# Designing a nanobody against a RibD C-terminal domain protein

Target sequence: MIPRVGTVADVTELASFYADPPRGVRANMIFSADGAAAFGGRAGPLSCPTDQQLLKILRGFADVVLVGAGTARAENYGPVRLPDAGPTPPPIAVISRSGRLPSRLLSEPGRPPIVVTCAGAAAARDQPGDRRQVLVAGEDSVDVSRAVALLRARGMHRILCEGGPTVLDELVEADAVDEICVTLAPNLAASQPVGHRLTPSSLPAPVTMRLEHALVCDDYVFLKYRR

Starting nanobody: EVKLVESGGGLVQPGGSLRLSCAASGSGVHFDIMGWYRQTPGKQRDLVADIFDDGDTNYGDSVKGRFTISRDNTKNTVYLQMNSLKPEDTAVYYCYGDYEDVRRYWGQGTQVTVSS

The target was the riboflavin biosynthesis protein RibD C-terminal domain protein from Actinomycetes. Its site combined basic residues (Arg73, Arg97, Arg100), a partly nonpolar patch (Ile95, Val142, Thr166) and a loop carrying His196 and Leu198. The nanobody engaged it mainly through its third binding loop, CDR3, with help from CDR1 and CDR2. Residues are numbered sequentially along each chain, not by an antibody scheme. All structures and binding outcomes here were computed rather than measured.

1. The first design changed aspartate 101 to serine and arginine 104 to aspartate, both in CDR3. Predicted affinity fell sharply. Asp101 had formed a salt bridge with target Arg73 and hydrogen bonds along the target's Ser96–Ser98 loop, while Arg104 had rested against target Arg97. The variant could not be placed reliably, and the effects of the two changes could not be separated.

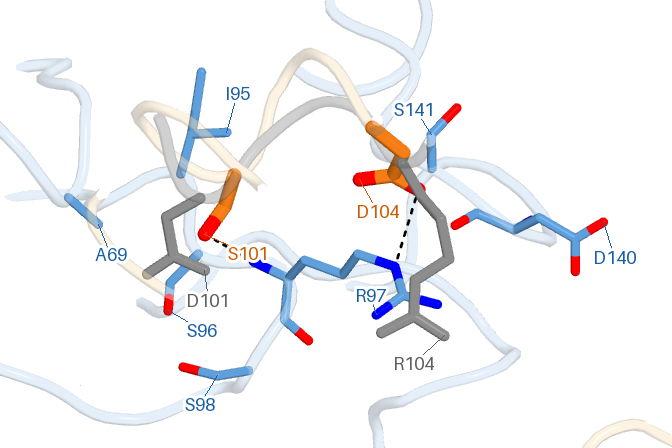
Aspartate 101 to serine and arginine 104 to aspartate near target Ser96, Arg97 and Ser141, with old side chains gray, new ones orange and target residues blue. The close-ups each come from a single predicted structure, whose polar contacts are dashed; a bond that most other predictions lack is treated as absent in the text.

2. Changing valine 102 to threonine and arginine 104 to tyrosine in the starting CDR3 was strongly disfavored by the calculation. Val102 had touched target Ile95 and paired its backbone with target Val142. A hydroxyl may suit that nonpolar spot poorly, but no dependable binding mode emerged, and replacing Arg104 could equally have been responsible.

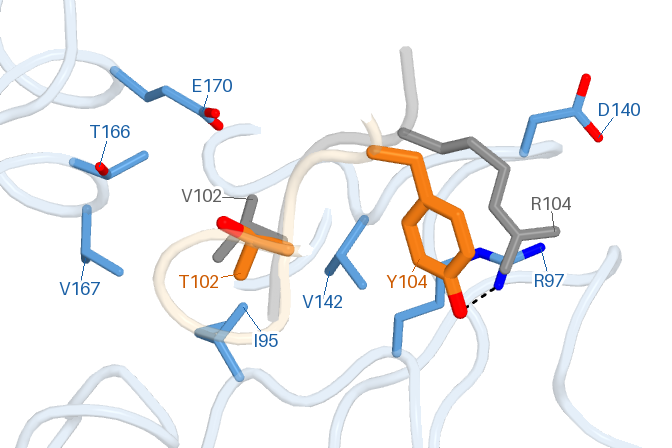
Valine 102 to threonine and arginine 104 to tyrosine beside target Ile95, Arg97 and Val142.

3. The next design changed aspartate 101 to isoleucine and valine 102 to alanine, which was predicted to weaken binding greatly. Isoleucine cannot make aspartate's polar side-chain bonds, and alanine offers target Ile95 less surface. Either could explain why the complex became uncertain. The starting nanobody remained the running best.

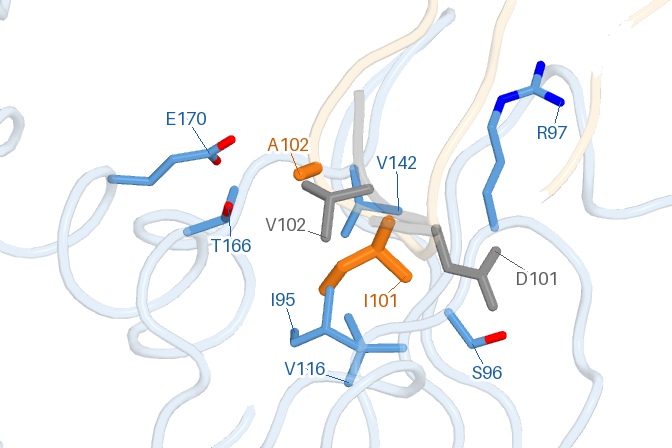
Aspartate 101 to isoleucine and valine 102 to alanine, laid onto the earlier pose near target Ile95, Ser96 and Arg97.

4. In CDR1, serine 27 to threonine left predicted affinity about the same. The serine had only grazed target Leu198, and the threonine found no lasting partner, as might be expected at the interface's edge. Binder Tyr99 also lost contact with target Thr166. The change was not kept.

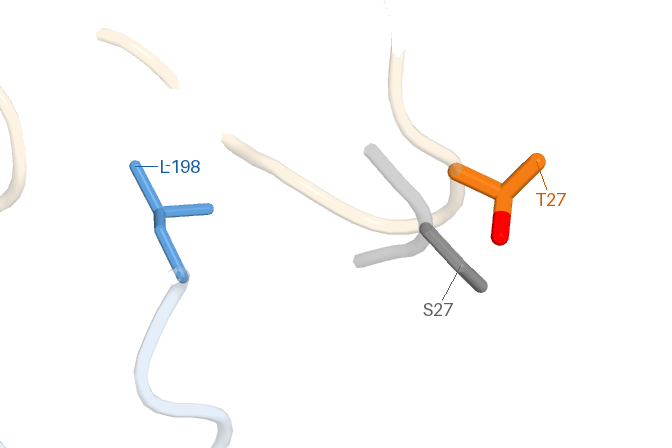
Serine 27 to threonine, shown with target Leu198.

5. Glutamate 100 to aspartate came together with valine 102 to isoleucine in CDR3, and predicted affinity rose. The shorter acid preserved the contact and hydrogen bond with target Thr166. Ile102 kept valine's interactions, and its side chain now also reached target Val142 and Thr166, suggesting that the extra carbon filled the patch better. This became the running best.

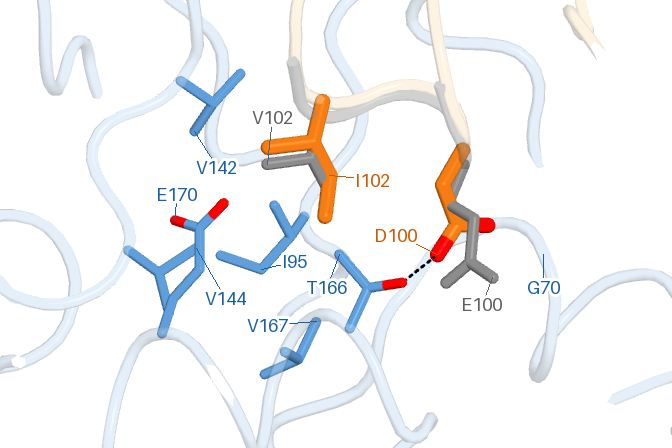
Glutamate 100 to aspartate and valine 102 to isoleucine among target Ile95, Val142 and Thr166.

6. Glycine 28 to leucine in CDR1, with phenylalanine 52 to tryptophan in CDR2, was predicted to strengthen binding. Gly28 had brushed target His196, whereas Leu28 made no consistent contact. Trp52 lay against target Ser98 and Arg100, as phenylalanine had, and extended to Arg73. Binder Asp56 also gained a salt bridge to target Arg100. Broad aromatic rings pair well with arginine, making tryptophan the likelier contributor, though it was not tested alone. Both changes were carried forward.

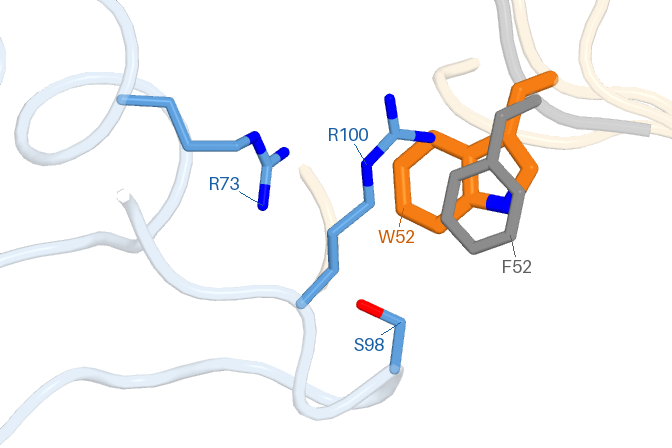
Phenylalanine 52 to tryptophan beside target Arg73, Ser98 and Arg100.

7. With tyrosine 99 to leucine and aspartate 100 to arginine in CDR3, predicted affinity fell. Position 99 traded target Thr166 for His196. The new arginine still touched Thr166 but made no hydrogen bond to it, and binder Ile102 lost its contact there. A long, positive side chain may have unsettled the loop near this basic site, although the leucine could share the blame.

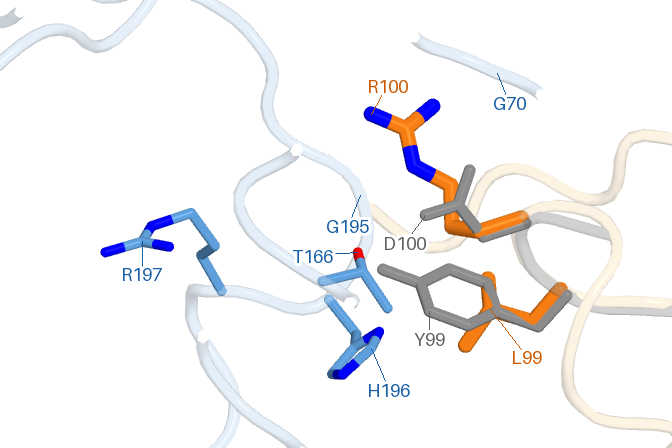
Tyrosine 99 to leucine and aspartate 100 to arginine near target Thr166 and His196.

8. Aspartate 54 to glutamate in CDR2 and aspartate 98 to glycine in CDR3 were heavily disfavored by the calculation. These aspartates had formed salt bridges with target Arg100 and Arg97, respectively, and the variant had no trustworthy placement. Glutamate keeps the charge but alters its reach, while glycine removes it and may loosen the loop.

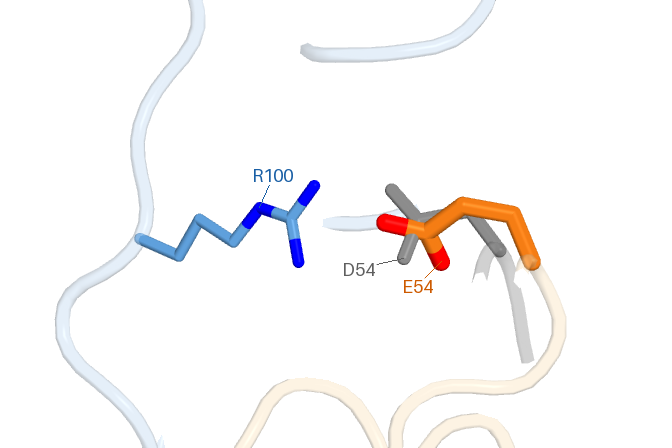
Aspartate 54 to glutamate, laid onto the earlier pose beside target Arg100.

9. Returning aspartate 100 to glutamate made little difference to predicted affinity. Glutamate stayed against target Thr166 but lost the hydrogen bond. That suggests the bond mattered little, and that Ile102 supplied most of the gain in design 5. The running best kept Asp100.

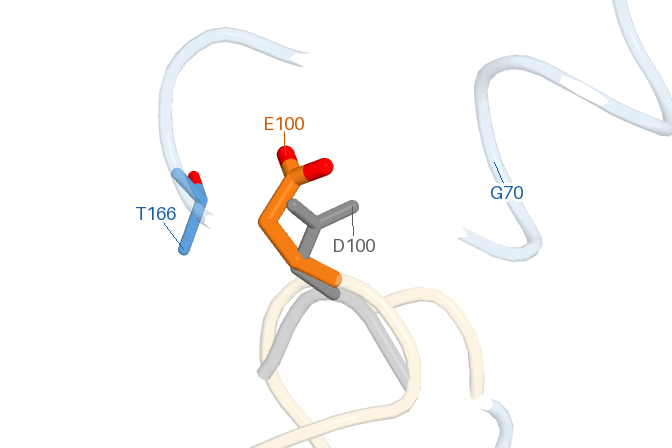
Aspartate 100 to glutamate, shown with target Gly70 and Thr166.

10. Changing aspartate 32 to methionine in CDR1 and aspartate 54 to glutamine in CDR2 made predicted affinity fall steeply. Their respective salt bridges to target Arg73 and Arg100 disappeared, leaving Met32 skimming target Gly70 and Gln54 without a regular partner. New contacts from binder Asp98 to target Arg97 and binder Tyr99 to target His196 did not compensate. At least one of the lost charges probably mattered.

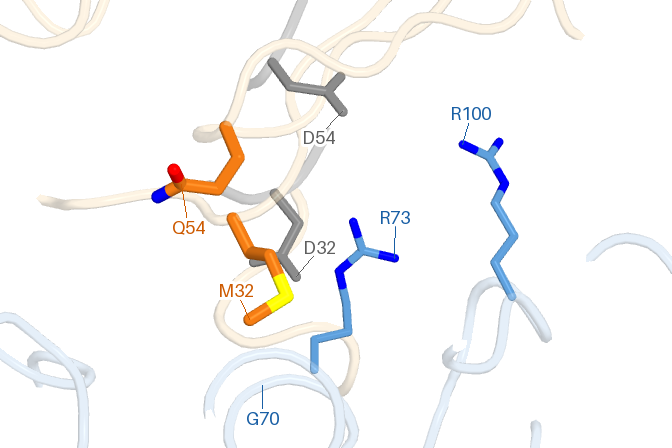
Aspartate 32 to methionine and aspartate 54 to glutamine near target Gly70, Arg73 and Arg100.

11. A single CDR3 change, arginine 103 to phenylalanine, was favored by the calculation. The arginine had touched target Ser141 and formed a salt bridge with target Glu170. The ring gave up that bridge and settled against Ser141, Thr166 and Glu170. Binder Tyr99 left target Thr166 and hydrogen-bonded to the backbone of target His196, while binder Tyr105 reached target Leu198. The new contacts apparently outweighed the lost ones, and this became the running best.

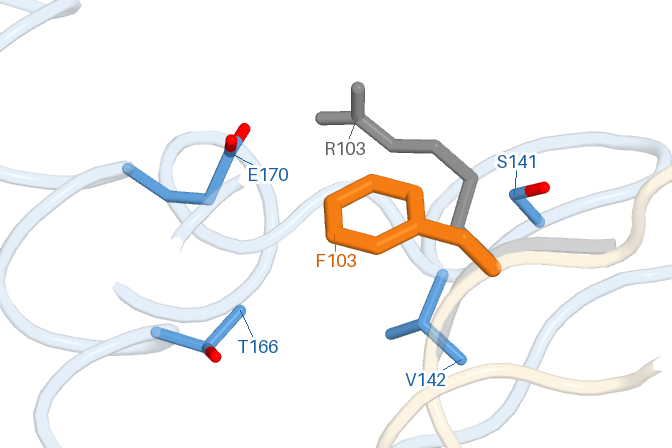
Arginine 103 to phenylalanine beside target Ser141, Thr166 and Glu170.

12. Tyrosine 99 to arginine with aspartate 100 to alanine was roughly neutral in the calculation. Arg99 still touched target His196 but lacked tyrosine's hydrogen bond and its contact with target Leu198. Ala100 met target Thr166 and His196 without hydrogen bonding. Binder Val2 and Val29 also left Leu198, and binder Asp98 lost its bridge to target Arg97. The contacts do not explain why these losses cost so little. Neither change was kept.

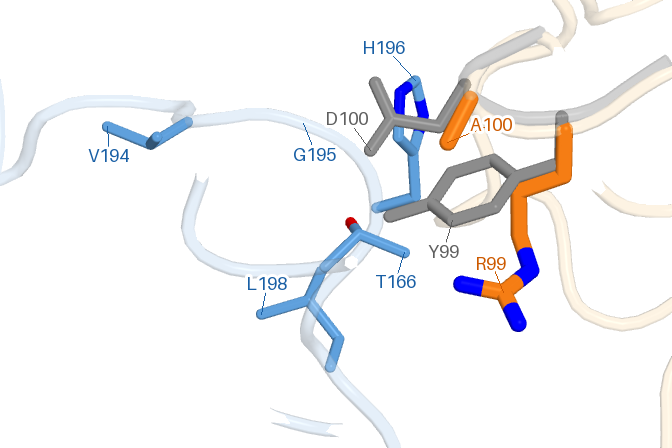
Tyrosine 99 to arginine and aspartate 100 to alanine near target Thr166, His196 and Leu198.

13. Aspartate 101 to leucine and tyrosine 105 to valine, both in CDR3, were predicted to weaken binding severely. No reliable complex emerged. Leucine could not reproduce Asp101's side-chain bonds to target Arg73, Ser96 and Ser98, and valine might fall short of target Leu198. The result echoed the earlier replacements of Asp101, though each included a second change.

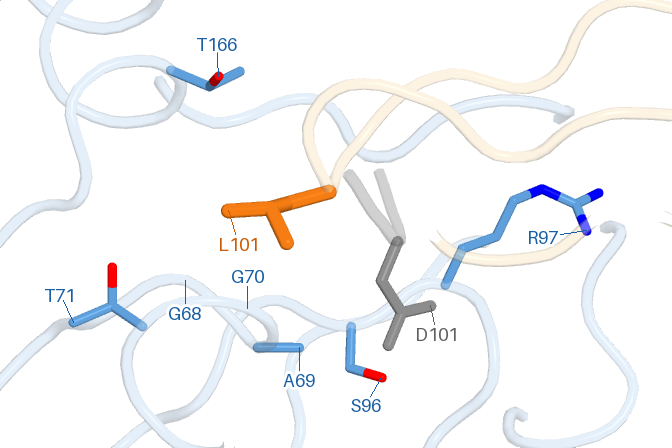
Aspartate 101 to leucine among target Ala69, Ser96 and Arg97.

14. When the only change was arginine 104 to histidine, predicted affinity fell far below that of the running best. Locally the swap looked helpful: histidine relieved the like-charge pairing with target Arg97, hydrogen-bonded to it and kept the backbone bond to target Ser141. Elsewhere, binder Tyr99 gained contact with target Gly195 and binder Asp101 with target Ser98, but binder Val2, Val29 and Tyr99 all left target Leu198. Design 12 tolerated similar losses, so the contacts do not account for the size of the drop.

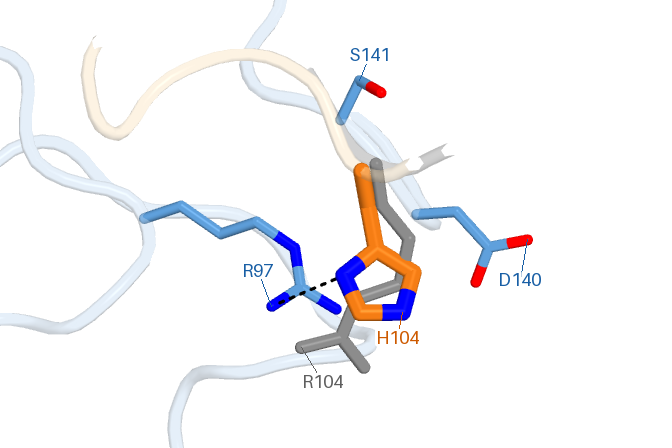
Arginine 104 to histidine beside target Arg97, Asp140 and Ser141.

15. Tyrosine 99 to threonine in CDR3 was strongly disfavored by the calculation. Tyrosine had spanned target His196 and Leu198, whereas threonine held on to neither. The nanobody shifted, and its Val2, Val29 and Tyr105 also parted from Leu198. Since arginine had been tolerated here in design 12, reach may matter more than the aromatic ring itself.

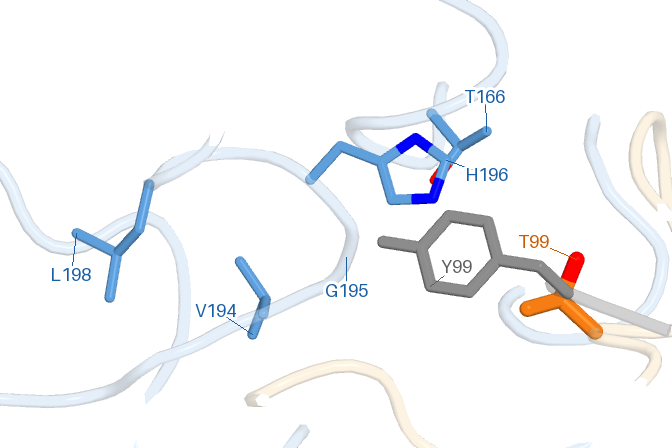
Tyrosine 99 to threonine near target His196 and Leu198.

The overall best was design 11, with predicted affinity far above that of the starting nanobody. It carried Leu28, Trp52, Asp100, Ile102 and Phe103.

Final sequence: EVKLVESGGGLVQPGGSLRLSCAASGSLVHFDIMGWYRQTPGKQRDLVADIWDDGDTNYGDSVKGRFTISRDNTKNTVYLQMNSLKPEDTAVYYCYGDYDDIFRYWGQGTQVTVSS

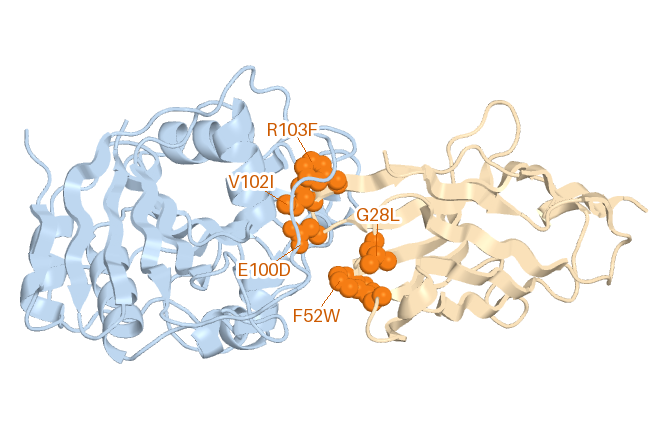
The whole final complex, with the target pale blue, the nanobody pale orange and side chains that differ from the start as orange spheres.

Against this target, the predictions favored acidic side chains facing the arginines. Binder Asp101 tied target Arg73 to the Ser96–Ser98 loop, binder Asp54 and Asp56 paired with target Arg100, and binder Asp98 met target Arg97. They also favored generous nonpolar surface: isoleucine at binder position 102 against target Ile95, Val142 and Thr166, phenylalanine at 103 beside it, and probably tryptophan at 52. Position 99 appeared to need a long side chain reaching target His196, and 104 did best as arginine despite the neighboring positive charge. Binder position 100 was more forgiving, accepting either acid and, alongside Arg99, alanine.

The calculations argued against threonine at 99 and histidine at 104. On the less direct evidence of paired changes, they also argued against replacing Asp101, neutralizing Asp32 and Asp54 together, combining Glu54 with Gly98 or Leu99 with Arg100, and making position 102 smaller or more polar.